The surface this binder covers is a patch of helices and connecting loops, where charged side chains lie among hydrophobic ones. It belongs to a response regulator from Saccharicinris aurantiacus.

Target sequence: MKKVLIVEDAMDSRVAMSKVLSKFNIEVLEAENGREAWDIIIKHHPHLILMDVHIPEIDGLDILKEMKAEWIETPVVMLSGDESTTIRESCFILGAKQFINKPIRANDLKNIVNEYI

The starting design, a 94-residue minibinder: SEEEREEERERLREEIRELGRRLRELRRRYLNPEQLDAYVELVLMIKEGPDEARRREEEVVRALARVIGSEERARELVELALEAAERQEEIRRL

A model of the two together, with the target as the first chain:
């Protein structure tokens, strides 16, 4: 079964995304900070990561950097509130597949799952 | 068959994960944060052209060695990164 990791510190947002994703034949993993996210990435090897740019402990950009450094090729879709062009460009340079402005809609999640799972 | 190809893809992914684990151990010993940034830039370059990077391996090693101060350490990192890139390319071809 394919695994999708959601990295989001806001509980309401995380629950909403999990509800939408529960309709697919996938296992949903959740992290509310960067350290927890990193532990899940190296232990469980998710097949897709949905990650907020700004999360506690280890920032989303730093997670992308660490994944690159260890040759972890899991597709990452970055979620953001209102980010500079520089942050957006940095995410793509570090290998992010998409950058989506929050709030993320159910149709966005469906399209992401269909593309990467 | 597609089942055989998917089994081979998964085997290659497992090999890449092991190479990544080894890279984590080495980078923690060899690189400070500023040097990690330089290593990541080199990884991006390798991914853009893995065959070219392999053909020019000595140039790639020298470039990293100038940043980290050790040709031996640079070669270790570059060789593992090239191995990972080659396996990723093999997955792409399946």
């Amino acid at each position: 079964m394919k695994k999708v990791l959601i990295v989001e510190d806001a509980m309401d947002s995380r629950v909403a995304m999990s509800k939408v994703l529960s309709k697919f034949n996938i296992e949903v993993l959740e992290a509310e900070n960067g350290r927890e996210a990193w532990d899940i990435i190296i232990k469980h090897h998710p097949h897709l990561i949905l990650m907020d740019v700004h999360i506690p402990e280890i920032d989303g950009l730093d997670i992308l950097k660490e994944m690159k450094a260890e040759w972890i090729e899991t597709p990452v879709v970055m979620l953001s509130g209102d980010e500079s062009t520089t942050i957006r460009e940095s995410c793509f340079i570090l290998g992010a597949k998409q950058f989506i402005n929050k709030p993320i809609r159910a149709n966005d999640l469906k399209n992401i799952v269909n593309e990467y799972i | 068959s597609e089942e055989e190809r998917e089994e081979e893809r998964e085997r290659l992914r497992e090999e890449i994960r092991e190479l990544g684990r080894r890279l984590r151990e080495l980078r923690r010993r060899y690189l400070n944060p500023e040097q990690l940034d330089a290593y990541v830039e080199l990884v991006l370059m390798i991914k853009e052209g893995p065959d070219e990077a392999r053909r020019r391996e000595e140039e790639v090693v020298r470039a990293l060695a100038r940043v980290i101060g050790s040709e031996e350490r640079a070669r270790e990192l570059v060789e593992l990164a090239l191995e990972a890139a080659e396996r990723q390319e093999e997955i792409r071809r399946l």

Every structure and binding change here comes from computer prediction, with nothing measured. Each mutant is made from the best binder so far, the working design, and all mutations are in the binder.

## Mutant 1: Ala84

Computationally, the binder carrying alanine 84 to serine binds less well than the starting design. Neither settles into a reliable position on the target, so contacts cannot explain the cost of this hydroxyl in helix 4.

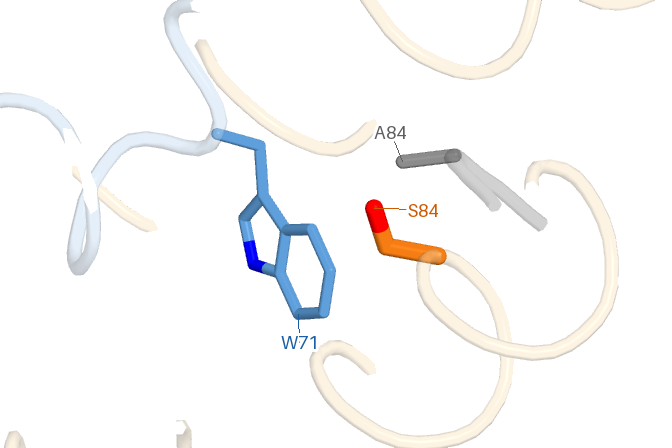
Alanine 84 to serine with target Trp71, showing the old side chain in gray, the new in orange and the target in blue. In every panel, a dashed line is a polar contact in that particular model; the text counts only contacts that most of the models share.

## Mutant 2: Arg17, Arg27, Ala84

Should arginine 17 to tyrosine, arginine 27 to asparagine and alanine 84 to aspartate be adopted, the target is expected to be held more weakly. The binder's placement remains too uncertain to say why, and the starting design stays.

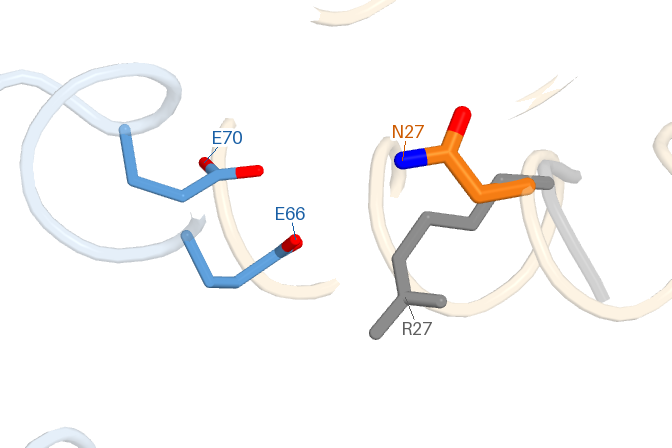
Arginine 27 to asparagine with target Glu66 and Glu70, the old binder overlaid on the new pose.

## Mutant 3: Leu23

What leucine 23 to isoleucine produces is much tighter predicted binding, and this becomes the working design. The binder now has a well-defined position, yet Ile23, in helix 1, only grazes target Ala69 and Trp71. Moving the side chain's branch nearer the backbone may help indirectly, by adjusting how the binder's helices fit together.

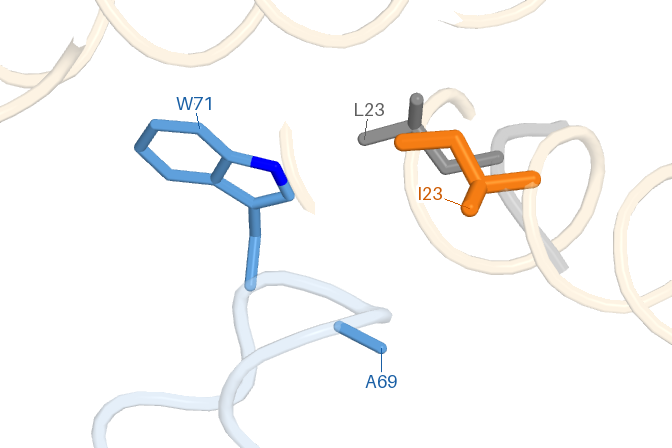
Leucine 23 to isoleucine with target Ala69 and Trp71.

## Mutant 4: Asp37

In the model, aspartate 37 to histidine compares very unfavorably with the working design. Asp37, in helix 2, forms a salt bridge with target Lys65, while the mostly neutral histidine finds no lasting partner. Losing that charge pair probably outweighs a new hydrogen bond from binder Gln88 to target Glu73.

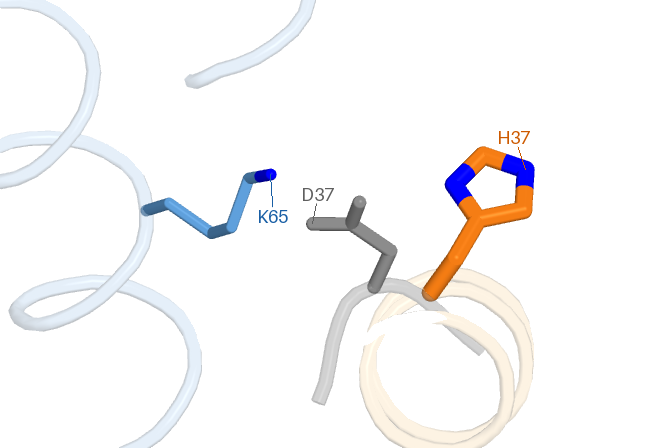
Aspartate 37 to histidine with target Lys65.

## Mutant 5: Lys47

With lysine 47 to isoleucine, the predicted hold on the target is far weaker. Although close to the target's like-charged Lys68, this helix 2 lysine lies against target Trp71 and pairs with Glu73. Isoleucine has neither its reach nor its charge, which may be why the binder loses its defined position.

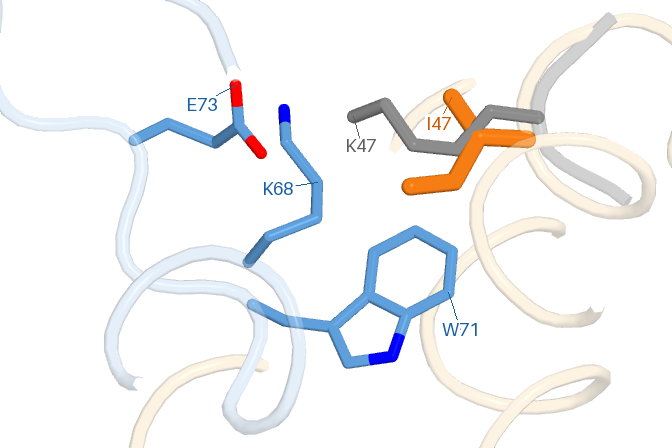
Lysine 47 to isoleucine, overlaid on the earlier pose, with target Lys68, Trp71 and Glu73.

## Mutant 6: Arg24, Val43, Ala81

Together, arginine 24 to threonine, valine 43 to tyrosine and alanine 81 to isoleucine produce much weaker computed binding. In the working design, Arg24 bridges to target Glu70, and Val43 and Ala81 both meet target Trp71. The mutant no longer docks reliably, perhaps through lost charge, crowding around the tryptophan, or both.

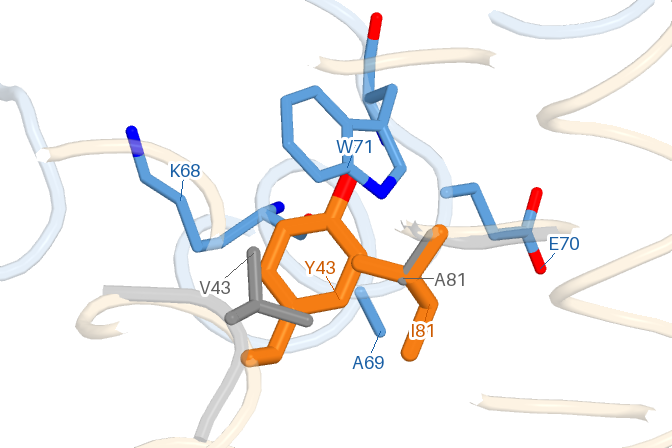
Valine 43 to tyrosine and alanine 81 to isoleucine, overlaid on the earlier pose, with target Lys68, Ala69, Glu70 and Trp71.

## Mutant 7: Leu36

The binder carrying leucine 36 to phenylalanine is predicted to bind better, and the mutation is kept. From helix 2, leucine only brushes target Glu66 and Ala69, whereas the ring rests against both and against Lys65, suggesting that it covers this helix more fully. Elsewhere, binder Ile46 gains contact with target Trp71, while binder Arg27 and Val40 let go of target Glu70 and Ala69, respectively.

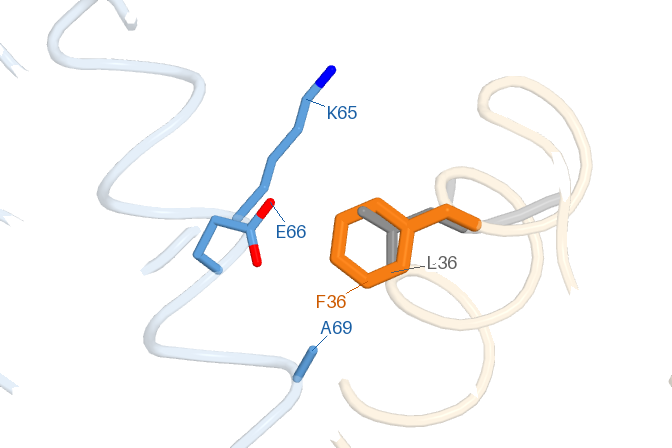
Leucine 36 to phenylalanine with target Lys65, Glu66 and Ala69.

## Mutant 8: Arg27, Tyr39, Ala65

Adopting arginine 27 to threonine, tyrosine 39 to phenylalanine and alanine 65 to glycine would greatly loosen the modelled grip. Binder position 27 loses its salt bridge to target Glu66, while either ring at 39 touches target Ala69. Binder position 65 has no persistent target contact, but glycine could destabilize helix 3. This mutant cannot separate those effects.

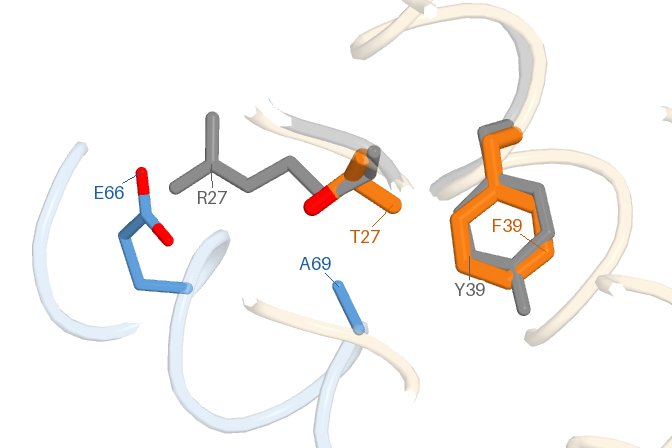
Tyrosine 39 to phenylalanine and arginine 27 to threonine with target Glu66 and Ala69.

## Mutant 9: Tyr39

Alone, tyrosine 39 to phenylalanine leaves predicted binding about the same and is not adopted. The ring still sits on target Ala69, so the hydroxyl seems dispensable. That points to the other two mutations as the likely source of the previous loss.

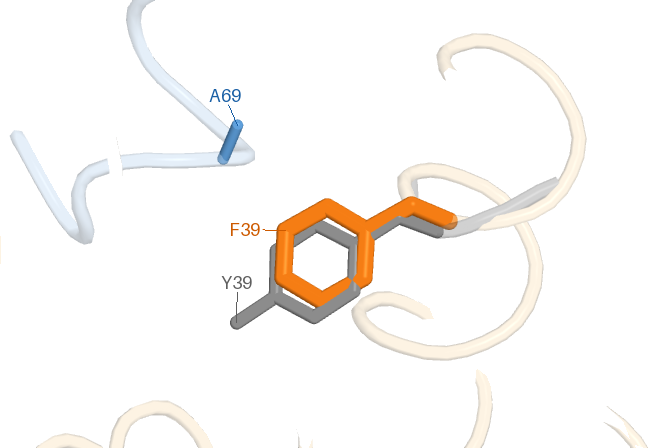
Tyrosine 39 to phenylalanine with target Ala69.

## Mutant 10: Arg24

Computationally, the binder with arginine 24 to serine binds far worse. Arginine reaches from helix 1 to lie against target Ile42 and form a salt bridge with Glu70. Serine still touches Glu70 and hydrogen-bonds to it, but that appears a poor substitute for a long, charged side chain.

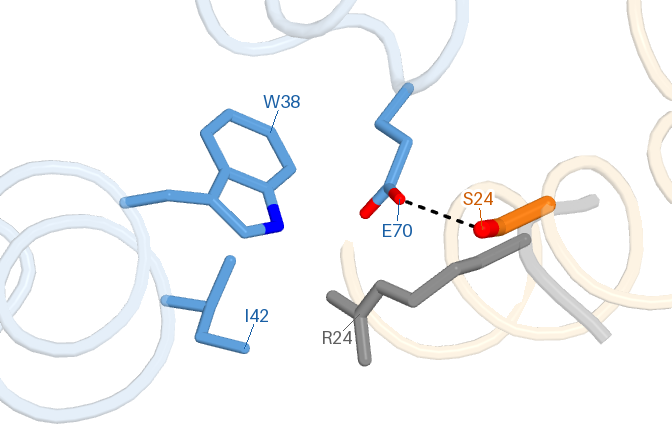
Arginine 24 to serine with target Trp38, Ile42 and Glu70.

## Mutant 11: Asp37

With aspartate 37 to glutamate, the target is expected to be held about equally tightly, so aspartate stays. Glutamate preserves the salt bridge to target Lys65 and adds packing there, though it approaches the target's negative Asp62. Set beside the histidine result, this suggests that charge matters more than length here.

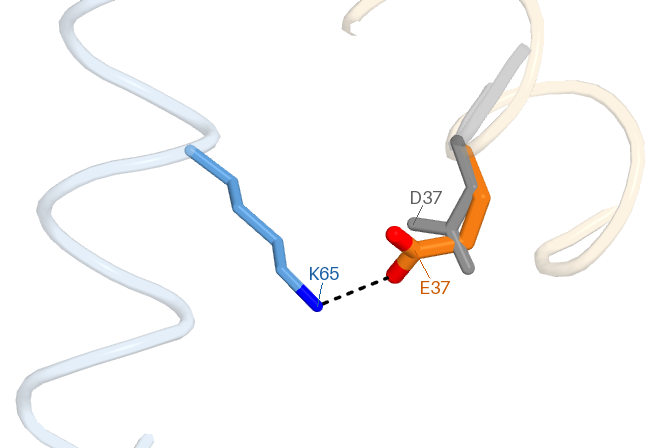
Aspartate 37 to glutamate with target Lys65.

## Mutant 12: Leu44, Lys47, Ala81

Combining leucine 44 to valine, lysine 47 to glutamate and alanine 81 to methionine yields weaker predicted binding. Val44 and Met81 maintain contact with target Lys68 and Trp71, respectively. Glu47 now pairs with target Lys68 but faces a like charge in Glu73. That trade may be unfavorable, though other contacts also rearrange and no single mutation can be blamed.

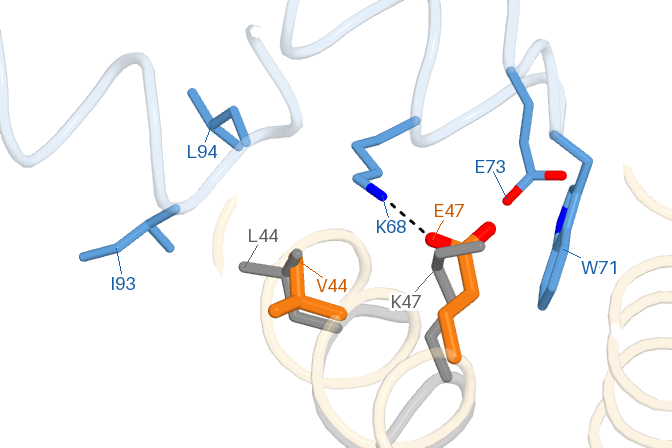
Lysine 47 to glutamate and leucine 44 to valine with target Lys68, Trp71, Glu73, Ile93 and Leu94.

## Mutant 13: Tyr39, Gly49, Gln88

In the model, the binder carrying tyrosine 39 to phenylalanine, glycine 49 to asparagine and glutamine 88 to leucine binds better, and all three carry forward. In helix 4, Leu88 trades glutamine's hydrogen bond to the target Trp71 backbone for packing against that residue, while still touching Glu73. This hydrophobic contact is a plausible cause, since Phe39 alone changes little and binder loop position 49 has no stable target contact before or after. Leu88 is not tested by itself, however.

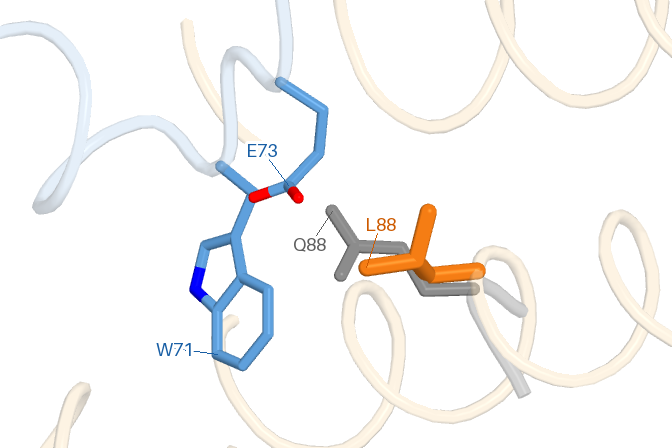
Glutamine 88 to leucine with target Trp71 and Glu73.

## Mutant 14: Phe36

Should phenylalanine 36 to glutamine be adopted, the predicted hold weakens. The flexible, polar glutamine keeps none of the ring's packing against target Lys65, Glu66 and Ala69. Binder Arg27 regains its salt bridge to target Glu70, apparently without making up the difference.

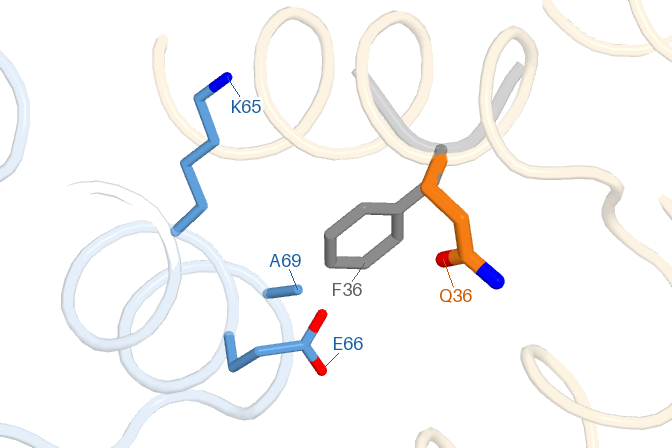
Phenylalanine 36 to glutamine with target Lys65, Glu66 and Ala69.

## Mutant 15: Phe36, Lys47, Ala81

What phenylalanine 36 to leucine, lysine 47 to arginine and alanine 81 to threonine produce is weaker computed binding. Arg47 retains the bridge to target Glu73, and Thr81 still meets target Trp71, but Leu36 only skims the surface the ring covers. Mutant 7 makes that reversal a likely contributor, though the other mutations may matter too.

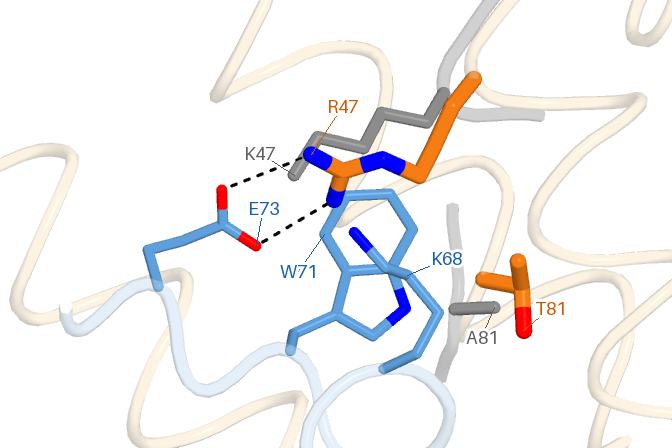
Lysine 47 to arginine and alanine 81 to threonine with target Lys68, Trp71 and Glu73.

## Mutant 16: Ala85

Computationally, the binder carrying alanine 85 to methionine binds comparably to the working design, which is retained. This helix 4 alanine already sits against target Trp71. The longer methionine makes only glancing contact, so its bulk seems to add nothing.

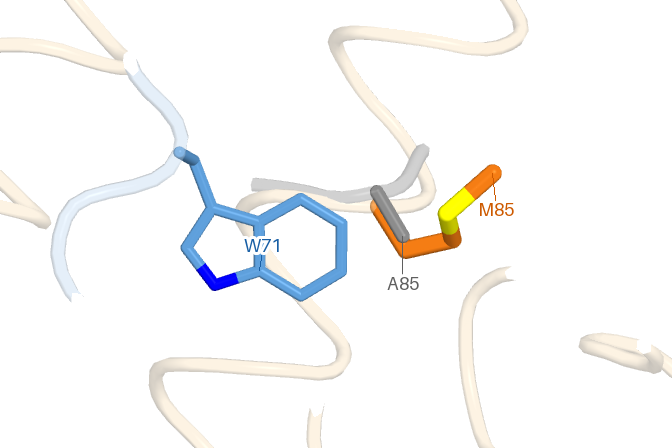
Alanine 85 to methionine with target Trp71.

## Mutant 17: Arg17, Val40, Ala81

With arginine 17 to glutamate, valine 40 to threonine and alanine 81 to lysine, the target is expected to be held far more weakly. Binder position 17 loses target His45, and position 40 exchanges target Lys65 for Ala69 while keeping Lys68. Binder Lys81 still touches target Trp71 and adds a hydrogen bond to the Ala69 backbone. The whole binder shifts, making the cause hard to assign.

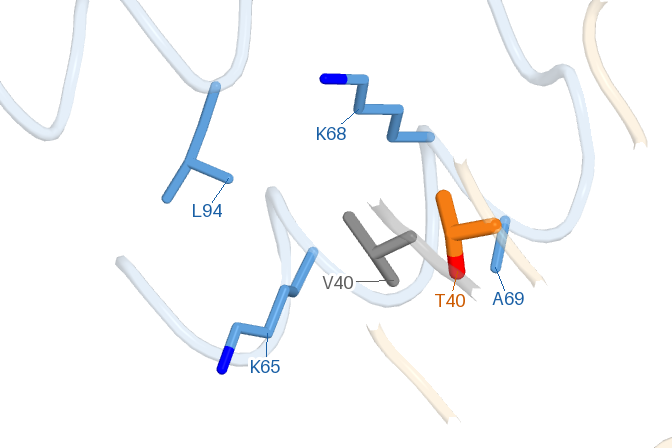
Valine 40 to threonine with target Lys65, Lys68, Ala69 and Leu94.

## What this target wants

The best design is mutant 13, which differs from the start by Ile23, Phe36, Phe39, Asn49 and Leu88. It is predicted to bind far better, through a confidently modelled interface.

Final sequence: SEEEREEERERLREEIRELGRRIRELRRRYLNPEQFDAFVELVLMIKENPDEARRREEEVVRALARVIGSEERARELVELALEAAERLEEIRRL

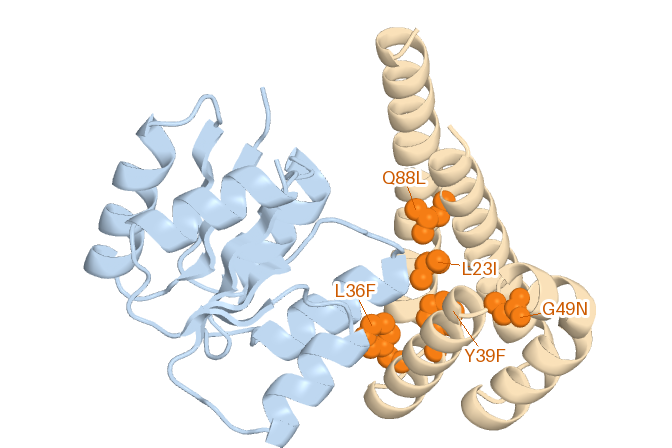
The final complex, with the target in pale blue, the binder in pale orange and side chains that differ from the start as orange spheres.

The predictions favor a largely hydrophobic cradle for target Trp71, formed by binder Ile16, Val43, Ile46, Ala81, Ala84, Ala85 and Leu88. They also favor an aromatic ring at binder position 36, across target Lys65, Glu66 and Ala69, and isoleucine at 23, whose large benefit seems indirect. Either phenylalanine or tyrosine serves at 39.

Around that core, they favor complementary charges: an acid at binder position 37 for target Lys65, and long positive side chains at 24 and 47 for target Glu70 and Glu73. Binder Arg27 may help similarly at target Glu66, though it is never changed alone.

The changes to avoid, by these predictions, are removing the charge at binder position 24, 37 or 47 and replacing the ring at 36 with leucine or glutamine. Extra bulk near the target's tryptophan is no sure gain either: it makes little difference at binder position 85, and at 43 and 81 it appears only in combinations predicted to bind worse.